# Redesigning a nanobody against phage tail assembly chaperone G

The target was phage tail assembly chaperone G from Macrococcus.

Target sequence: MRKINLITDLEKGTKKEFTSSFTKGSLAMRALKIGKAFEDMPEGVTPDIELIDELADVVAESYNGQFTKEEMLDGIDAPELFEILMEQLQSIFAKKEVSDTTKDFLDKKNK

Starting nanobody, numbered sequentially along the chain: QVKLQESGGGLVQPGGSLRLSCASSVPISIIIRMGWYRQAPGKQRELVAGINIFGTTNYADSVKGRFTISRDDAKNTVFLQMNSLTTEDTAVYYCNASVFEGGKPMYYWGQGTQVTVSS

Co-folded model of the target and the binder:
């Protein structure tokens, strides 16, 4: 299950965790194209703003309407933005933990 | 600054196996790609194997079927399993990473680990 933590109220410092358990195949294909574009980029070349914007679109859409792209971008401190977006991109293809159900079972057993 | 540290090199007989490791000082989940290059004395450095952010692999023709690259994000480490080694595999093996840093890809290299295939 994929997770992202966003600041939802900067003045109060409020953070909220959002989760995603399903990503559309069409979105995954867009993620592959973005990853290929970064992989092919020469050392030291700054990505076009359009590529960065598409990355942000894909990441935001992968949370299925729980927030807008603008809310996501405003919820991440600027020095951390690219690291978080790249981690989120990679996570689209991460194998689900075998044990979401197994972890839940073990947690209930310990009650 | 990203640091890469190779290990697992050594002396091995023809037909033998070695497993190289490349430990990263940063999470490999944010690395665009990592790879292994090798350089024999008097030769140019050549790509051996690569693995991208999604786990997709690529190999030099000379090592296909014998070498396997893999990643372990929990250990921040990339591995190269080398089987059926020949004397032509003798080289210094270097880990390389492409990391998105300061808004652009930056390349980093390890210091290298020696692999020697000899009777």
């Amino acid at each position: 299950m994929r997770k992202i933590n966003l600041i939802t109220d900067l003045e109060k410092g409020t953070k909220k965790e959002f989760t995603s358990s399903f990503t559309k195949g069409s979105l995954a294909m867009r993620a592959l194209k973005i990853g290929k574009a970064f992989e092919d980029m020469p050392e030291g070349v700054t990505p076009d703003i359009e590529l960065i914007d598409e990355l942000a679109d894909v990441v935001a859409e992968s949370y299925n309407g729980q927030f807008t792209k603008e809310e996501m971008l405003d919820g991440i401190d600027a020095p951390e933005l690219f690291e978080i977006l790249m981690e989120q991109l990679q996570s689209i293809f991460a194998k689900k933990e075998v044990s979401d159900t197994t972890k839940d079972f073990l947690d209930k057993k310990n009650k | 600054q990203v640091k890469l540290q190779e290990s697992g090199g050594g002396l091995v007989q023809p037909g033998g196996s070695l497993r190289l490791s490349c430990a990263s000082s940063v999470p490999i989940s944010i690395i665009i790609r990592m790879g292994w290059y090798r350089q024999a004395p008097g030769k140019q450095r050549e790509l051996v194997a690569g693995i991208n952010i999604f786990g997709t692999t690529n190999y030099a023709d000379s090592v296909k079927g014998r070498f396997t690259i893999s990643r372990d994000d929990a250990k921040n480490t990339v591995f190269l399993q080398m089987n059926s080694l020949t004397t032509e595999d003798t080289a210094v093996y270097y880990c390389n990473a492409s990391v998105f840093e300061g808004g652009k890809p930056m390349y980093y290299w390890g210091q290298g680990t020696q692999v020697t295939v000899s009777s």

All structures and effects described here came from comparing computed models, and none was measured.

## Step 1: p.Gly103Ala

The first replacement added a methyl group to Gly103 in the nanobody's CDR3, which only grazed target Thr46, Pro47 and Phe82. The variant ranked about the same, so the starting design remained the template. Ala103 rested against Pro47 and Phe82, while binder Phe100 exchanged its contact with target Pro47 for one with Met86. Packing seemed to have been redistributed with little net gain.

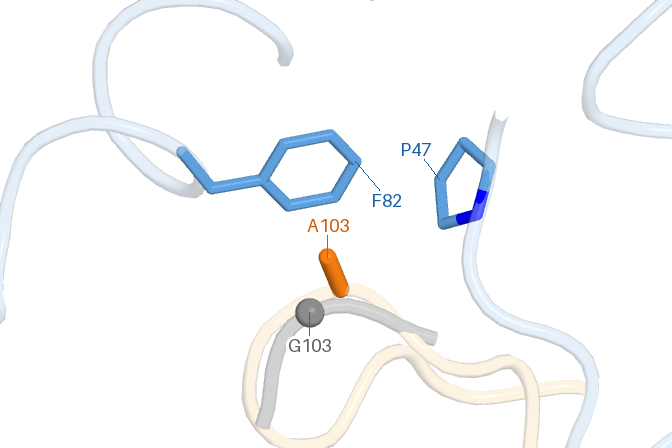
The p.Gly103Ala site beside target Pro47 and Phe82, with the old residue in gray, the new one in orange and target residues in blue. Dashes in these pictures mark polar contacts in a single prediction; the text follows the consensus of the predictions, so the two can differ.

## Step 2: p.Phe100Asn

Phe100 in CDR3, whose ring lay against target Phe38, Pro47 and Phe82, became a small, polar asparagine. The calculation strongly disfavored this, and the template was kept. The variant could not be placed reliably on the target, leaving no new contacts to inspect. An amide was probably a poor partner for such a hydrophobic patch.

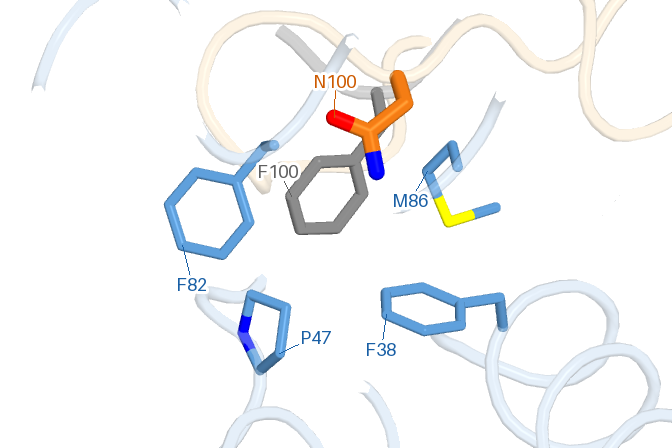
The p.Phe100Asn site with target Phe38, Pro47, Phe82 and Met86.

## Step 3: p.Asn52Arg

Arginine replaced binder Asn52, a CDR2 residue that leaned on target Glu39 and hydrogen-bonded to it. This variant was predicted to bind far more weakly and was dropped. No dependable binding mode emerged. Although arginine can pair with glutamate, its long side chain may not have fitted where a short amide already reached.

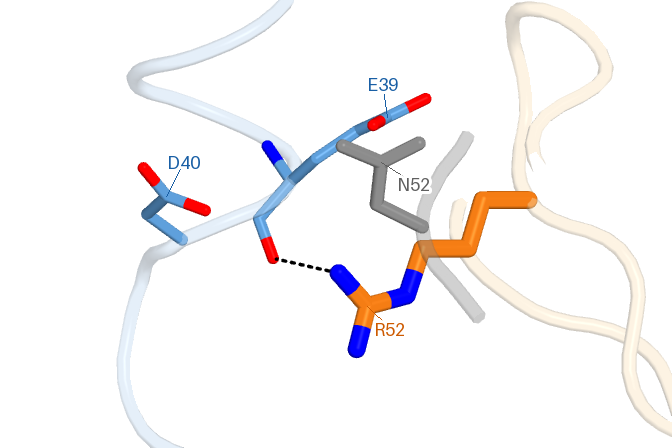
The p.Asn52Arg site near target Glu39 and Asp40.

## Step 4: p.Ile32His

In CDR1, Ile32 sat against target Phe38 and Glu39 and was changed to histidine. The design ranked far worse, leaving the template as it was. Its position on the target was uncertain, but a flat, polar imidazole plausibly could not reproduce the fit of a branched hydrocarbon against Phe38.

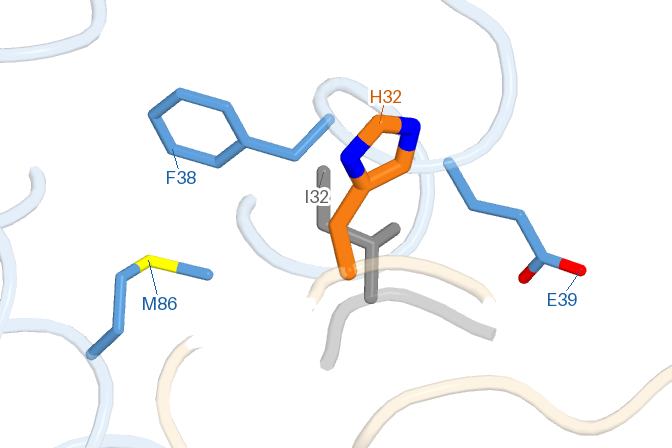
Target Phe38, Glu39 and Met86 around p.Ile32His.

## Step 5: p.Pro105Ile

This step put isoleucine in place of CDR3 Pro105, which touched target Met41 and shared a backbone hydrogen bond with Gly44. The modelled interaction got stronger, and the variant became the template.

Ile105 kept both contacts, extended its packing to target Pro42 and Glu43, and added a backbone hydrogen bond with Val45. Proline has no backbone NH, so the replacement likely helped by supplying a donor along with a larger nonpolar surface. Elsewhere, binder Ser29, Arg33 and Phe100 gained packing against target Gln90, Glu39 and Ile52, respectively, while binder Arg33 and Tyr107 lost hydrogen bonds.

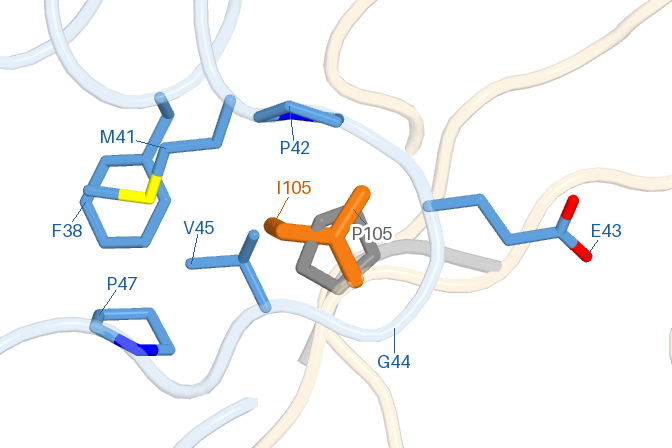
The p.Pro105Ile site with target Phe38, Met41 through Val45, and Pro47.

## Step 6: p.Ile105Leu

The new Ile105, lying along target Met41, Pro42 and Glu43, was exchanged for its isomer leucine. The change was expected to reduce affinity, so isoleucine stayed. Leu105 preserved the backbone bonds to target Gly44 and Val45 but lost Pro42, and other contacts came and went across the interface. Branching farther from the backbone apparently matched this target loop less well.

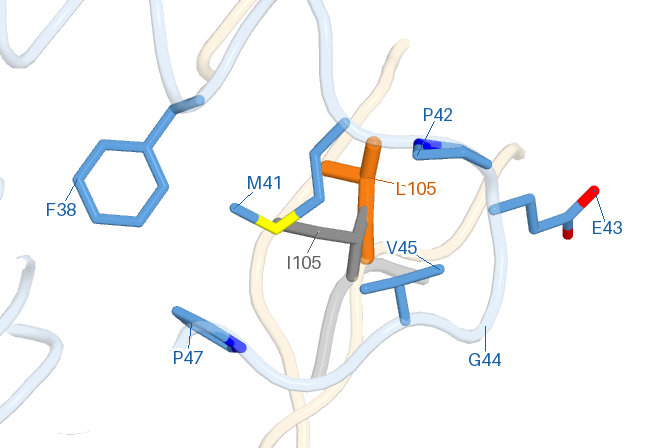
Target Phe38, Met41 through Val45, and Pro47 around p.Ile105Leu.

## Step 7: p.Ile30Val

Ile30 in CDR1, which rested on target Glu83 and Glu87, was shortened to valine. Predicted binding was essentially unchanged, and the template kept Ile30. Valine reached both glutamates, suggesting that the extra carbon contributed little. Binder Arg33 lost its packing against target Glu39 at no evident cost.

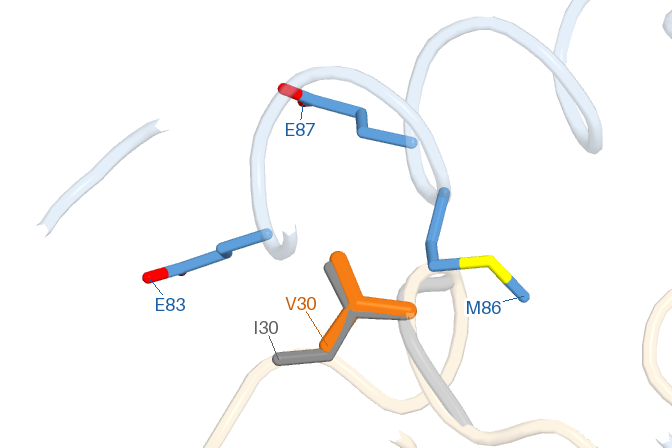
The p.Ile30Val site beside target Glu83, Met86 and Glu87.

## Step 8: p.Ile105Thr

Threonine took the place of CDR3 Ile105, whose side chain covered target Met41, Pro42 and Glu43. The calculation disfavored it, and it was not carried forward. The backbone bonds to target Gly44 and Val45 survived, but the side-chain packing disappeared. Threonine branches at the same carbon as isoleucine, so the position seemed to need nonpolar bulk as well as shape.

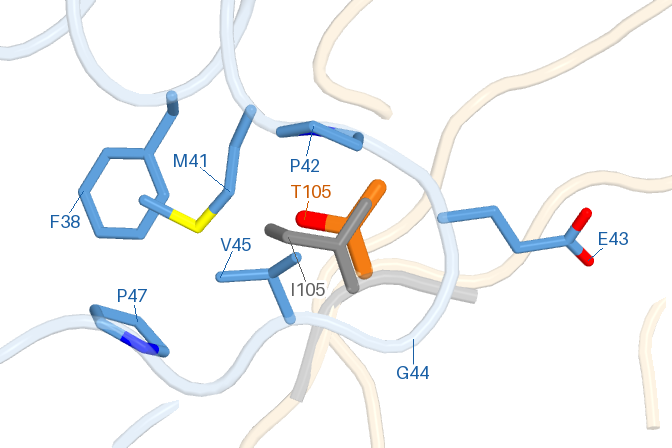
The p.Ile105Thr site with target Phe38, Met41 through Val45, and Pro47.

## Step 9: p.Ser29Asp/p.Arg33Gly

Two CDR1 residues changed together: Ser29, touching target Gln90, became aspartate, and Arg33, touching target Glu39, became glycine. The pair ranked far worse and was discarded. The prediction gave no trustworthy arrangement of the complex. Adding a negative charge and removing a positive one may both have been unfavorable near this glutamate-rich surface, but their effects could not be separated.

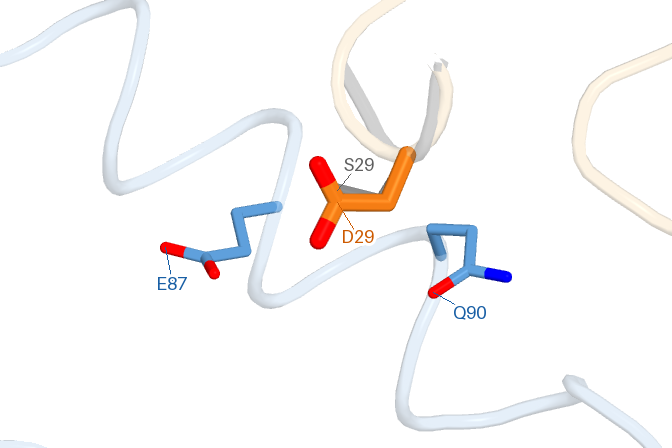
The p.Ser29Asp site near target Glu87 and Gln90, with the variant superimposed on the template's pose.

## Step 10: p.Ser98Lys

Ser98 in CDR3 had no consistent contact with the target and was replaced by lysine. The variant was predicted to bind more tightly and took over as the template.

Lys98 lay against target Glu39 and hydrogen-bonded to the backbone of Phe38, Glu39 and Met41. These residues sit where a helix ends and a loop begins, a setting that tends to expose carbonyl oxygens. The lysine's positive tip probably capped that helix end, which serine was too short to reach. This apparently outweighed the lost contacts of binder Ile53 with target Met86 and binder Tyr107 with target Pro42.

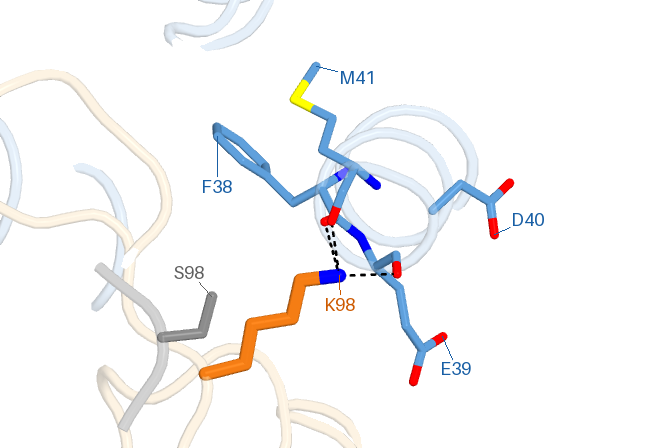
Target Phe38, Glu39, Asp40 and Met41 around p.Ser98Lys.

## Step 11: p.Ser29Thr

CDR1 Ser29, next to target Gln90, gained a methyl group by becoming threonine. The calculation had no clear preference, so serine was retained. Thr29 still touched Gln90, while the hydrogen bond from binder framework residue Asp73 to that glutamine was lost. That bond may therefore have mattered little.

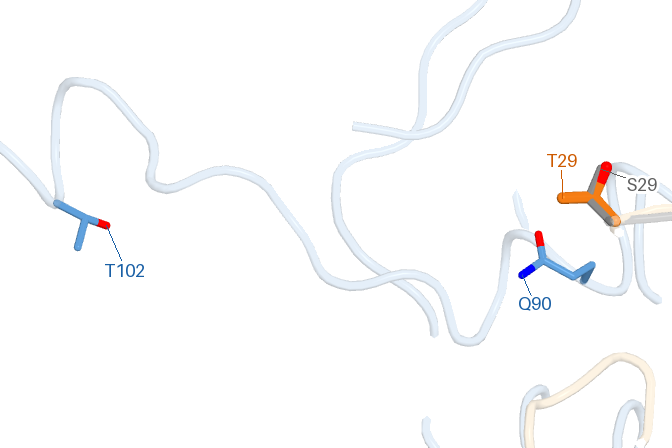
The p.Ser29Thr site with target Gln90 and Thr102.

## Step 12: p.Phe54Ala/p.Ile105Ala

Alanine replaced both Phe54 in CDR2 and Ile105 in CDR3. The ring had nestled among target helix residues Ala31, Leu32, Gly35, Leu89, Gln90 and Phe93, and the isoleucine had covered Met41 through Glu43. The modelled interaction got much weaker, and neither replacement was kept.

Ala54 reached only Phe93, and Ala105 held only its backbone bonds. Lost hydrophobic packing was the likely cause, though this step could not divide the penalty between the sites.

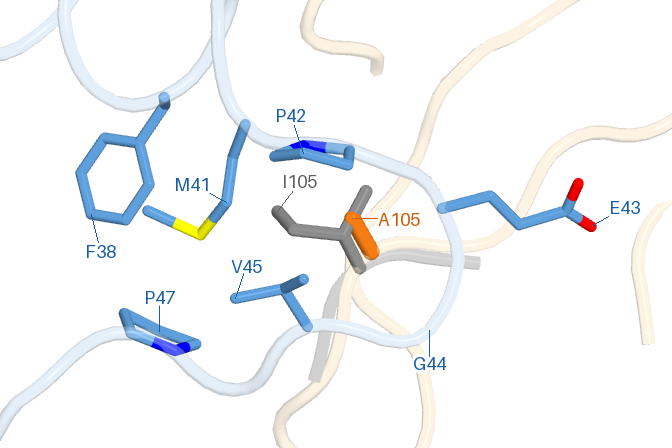
The p.Ile105Ala site with target Phe38, Met41 through Val45, and Pro47.

## Step 13: p.Phe54Gly

Here binder Phe54 alone was changed, to glycine, removing the ring from the pocket lined by target Leu32, Leu89 and Phe93. A large drop in affinity was predicted, and the template stood. Gly54 merely brushed Phe93. Neighboring binder Ile53 picked up target Met86 and Leu89, but this evidently could not compensate. The empty pocket was the simplest explanation, perhaps compounded by a more flexible CDR2.

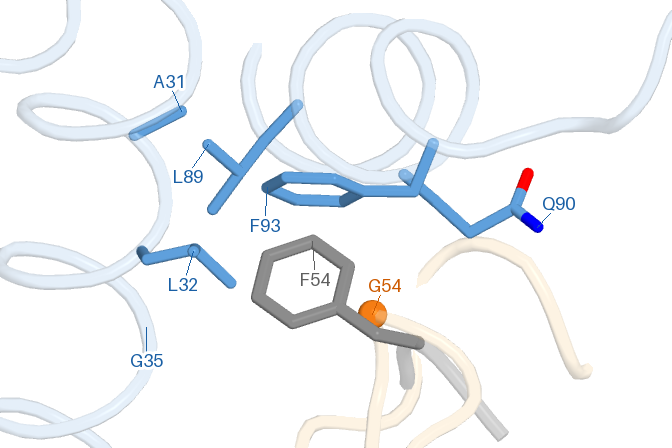
Target Ala31, Leu32, Gly35, Leu89, Gln90 and Phe93 around p.Phe54Gly.

## Step 14: p.Phe100Ile/p.Gly103Ala

In CDR3, Phe100 became isoleucine and Gly103 became alanine. In this template, Phe100 contacted target Phe38, Pro47, Ile52, Phe82 and Met86, while Gly103 skimmed Thr46, Pro47 and Phe82. The calculation favored the pair, and both replacements entered the template.

Ile100 kept Phe38, Phe82 and Met86, and the backbone of Ala103 hydrogen-bonded to target Thr46. Unlike asparagine, isoleucine preserved the hydrophobic character of position 100, and its smaller size may have let the loop settle differently. Ala103 alone had been neutral on an earlier template and Ile100 was never tried alone, so the gain could be assigned only to the pair.

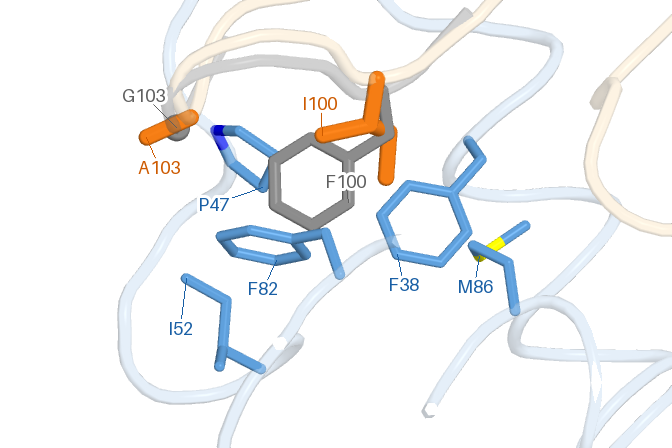
The p.Phe100Ile/p.Gly103Ala sites with target Phe38, Pro47, Ile52, Phe82 and Met86.

## Step 15: p.Ile30Arg

Arginine was introduced at CDR1 Ile30, which lay against target Glu83 and Glu87. The result ranked worse and was set aside. Arg30 touched both glutamates and formed a salt bridge with Glu87, while binder Ile100 traded target Phe38 for Pro47. These contacts did not clearly explain the result, although a surface salt bridge often fails to repay the cost of desolvating and ordering its partners.

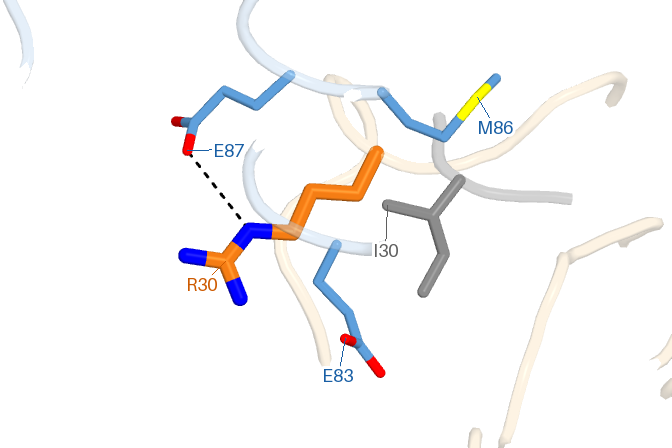
Target Glu83, Met86 and Glu87 around p.Ile30Arg.

## Step 16: p.Asn52Asp/p.Phe54Tyr

This step changed two CDR2 residues. Asn52, hydrogen-bonded to target Glu39, became aspartate, and Phe54, seated in the pocket between the target's helices, became tyrosine. The variant was predicted to bind much more weakly, so the template was unchanged.

Asp52 lost the hydrogen bond and hardly reached Glu39, consistent with repulsion between like charges. Tyr54 kept much of the ring's packing and hydrogen-bonded to the backbone of target Ala31, but lost Gln90. Burying its hydroxyl may also have been costly, and either replacement could have been responsible.

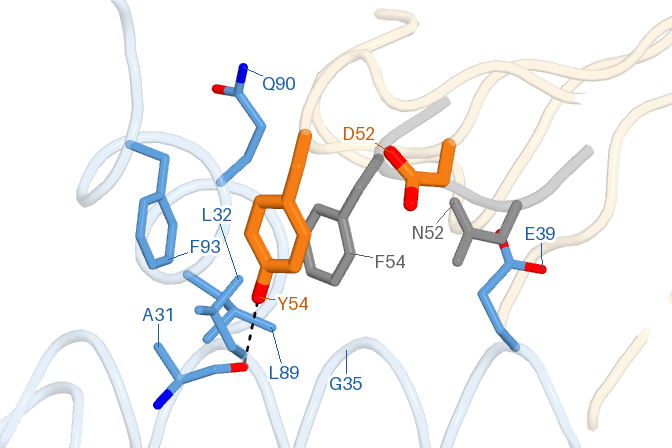
The p.Asn52Asp/p.Phe54Tyr sites with target Ala31, Leu32, Gly35, Glu39, Leu89, Gln90 and Phe93.

## Step 17: p.Ile53Ala

Ile53 in CDR2, in contact with target Met86 and Gln90, was trimmed to alanine. The modelled interaction became far weaker, and isoleucine was retained. Ala53 kept only Gln90, and binder Phe54 lost touch with target Ala31. Isoleucine probably both covered Met86 and helped seat the neighboring ring.

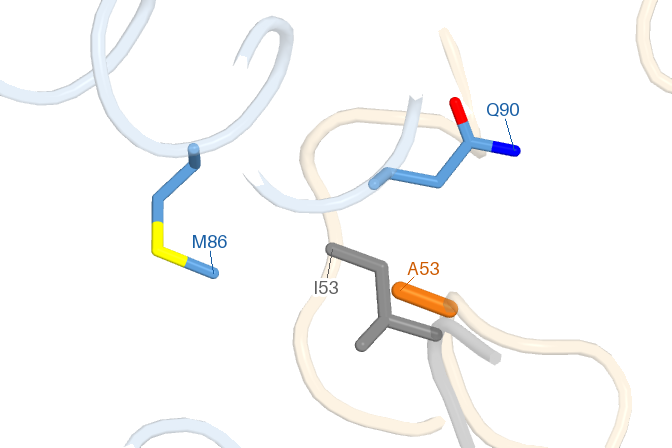
The p.Ile53Ala site beside target Met86 and Gln90.

## The final design: p.Ser98Lys/p.Phe100Ile/p.Gly103Ala/p.Pro105Ile

The template from step 14 was the best design overall. It ranked far better than the starting nanobody and had a confidently predicted interface, with all its replacements in CDR3.

Final sequence: QVKLQESGGGLVQPGGSLRLSCASSVPISIIIRMGWYRQAPGKQRELVAGINIFGTTNYADSVKGRFTISRDDAKNTVFLQMNSLTTEDTAVYYCNAKVIEGAKIMYYWGQGTQVTVSS

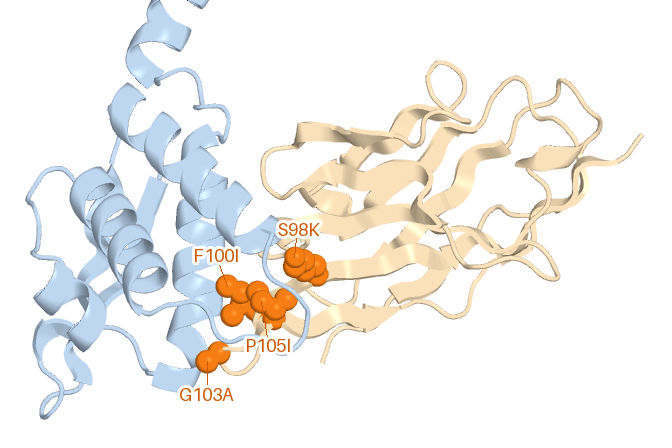
The whole final complex, with the target in pale blue, the binder in pale orange and side chains that differ from the start as orange spheres.

## What the predictions favored against this target

The predictions favored a hydrophobic center against the target's helices. Binder Phe54 filled the pocket around target Leu32, Leu89 and Phe93, while binder Ile32, Ile53 and Ile100 together covered target Phe38, Phe82 and Met86. Ile100 was favored in combination with Ala103.

Along the target loop from Met41 to Val45, the preferred residue at binder position 105 offered both a backbone NH and nonpolar bulk, with isoleucine ahead of proline, leucine and threonine. Around target Glu39, the models favored a short, neutral amide at binder position 52 and a lysine at 98 long enough to reach the backbone at the helix end. Positions 29 and 30 tolerated conservative replacements.

The calculations argued against cutting back binder Ile53 or Phe54 and against polar replacements at 32 or 100. Both variants that added an aspartate were strongly disfavored, although each carried a second change. Arginine at 30 or 52 was also disfavored, so a nearby target glutamate was not, by itself, a reason to add a positive charge.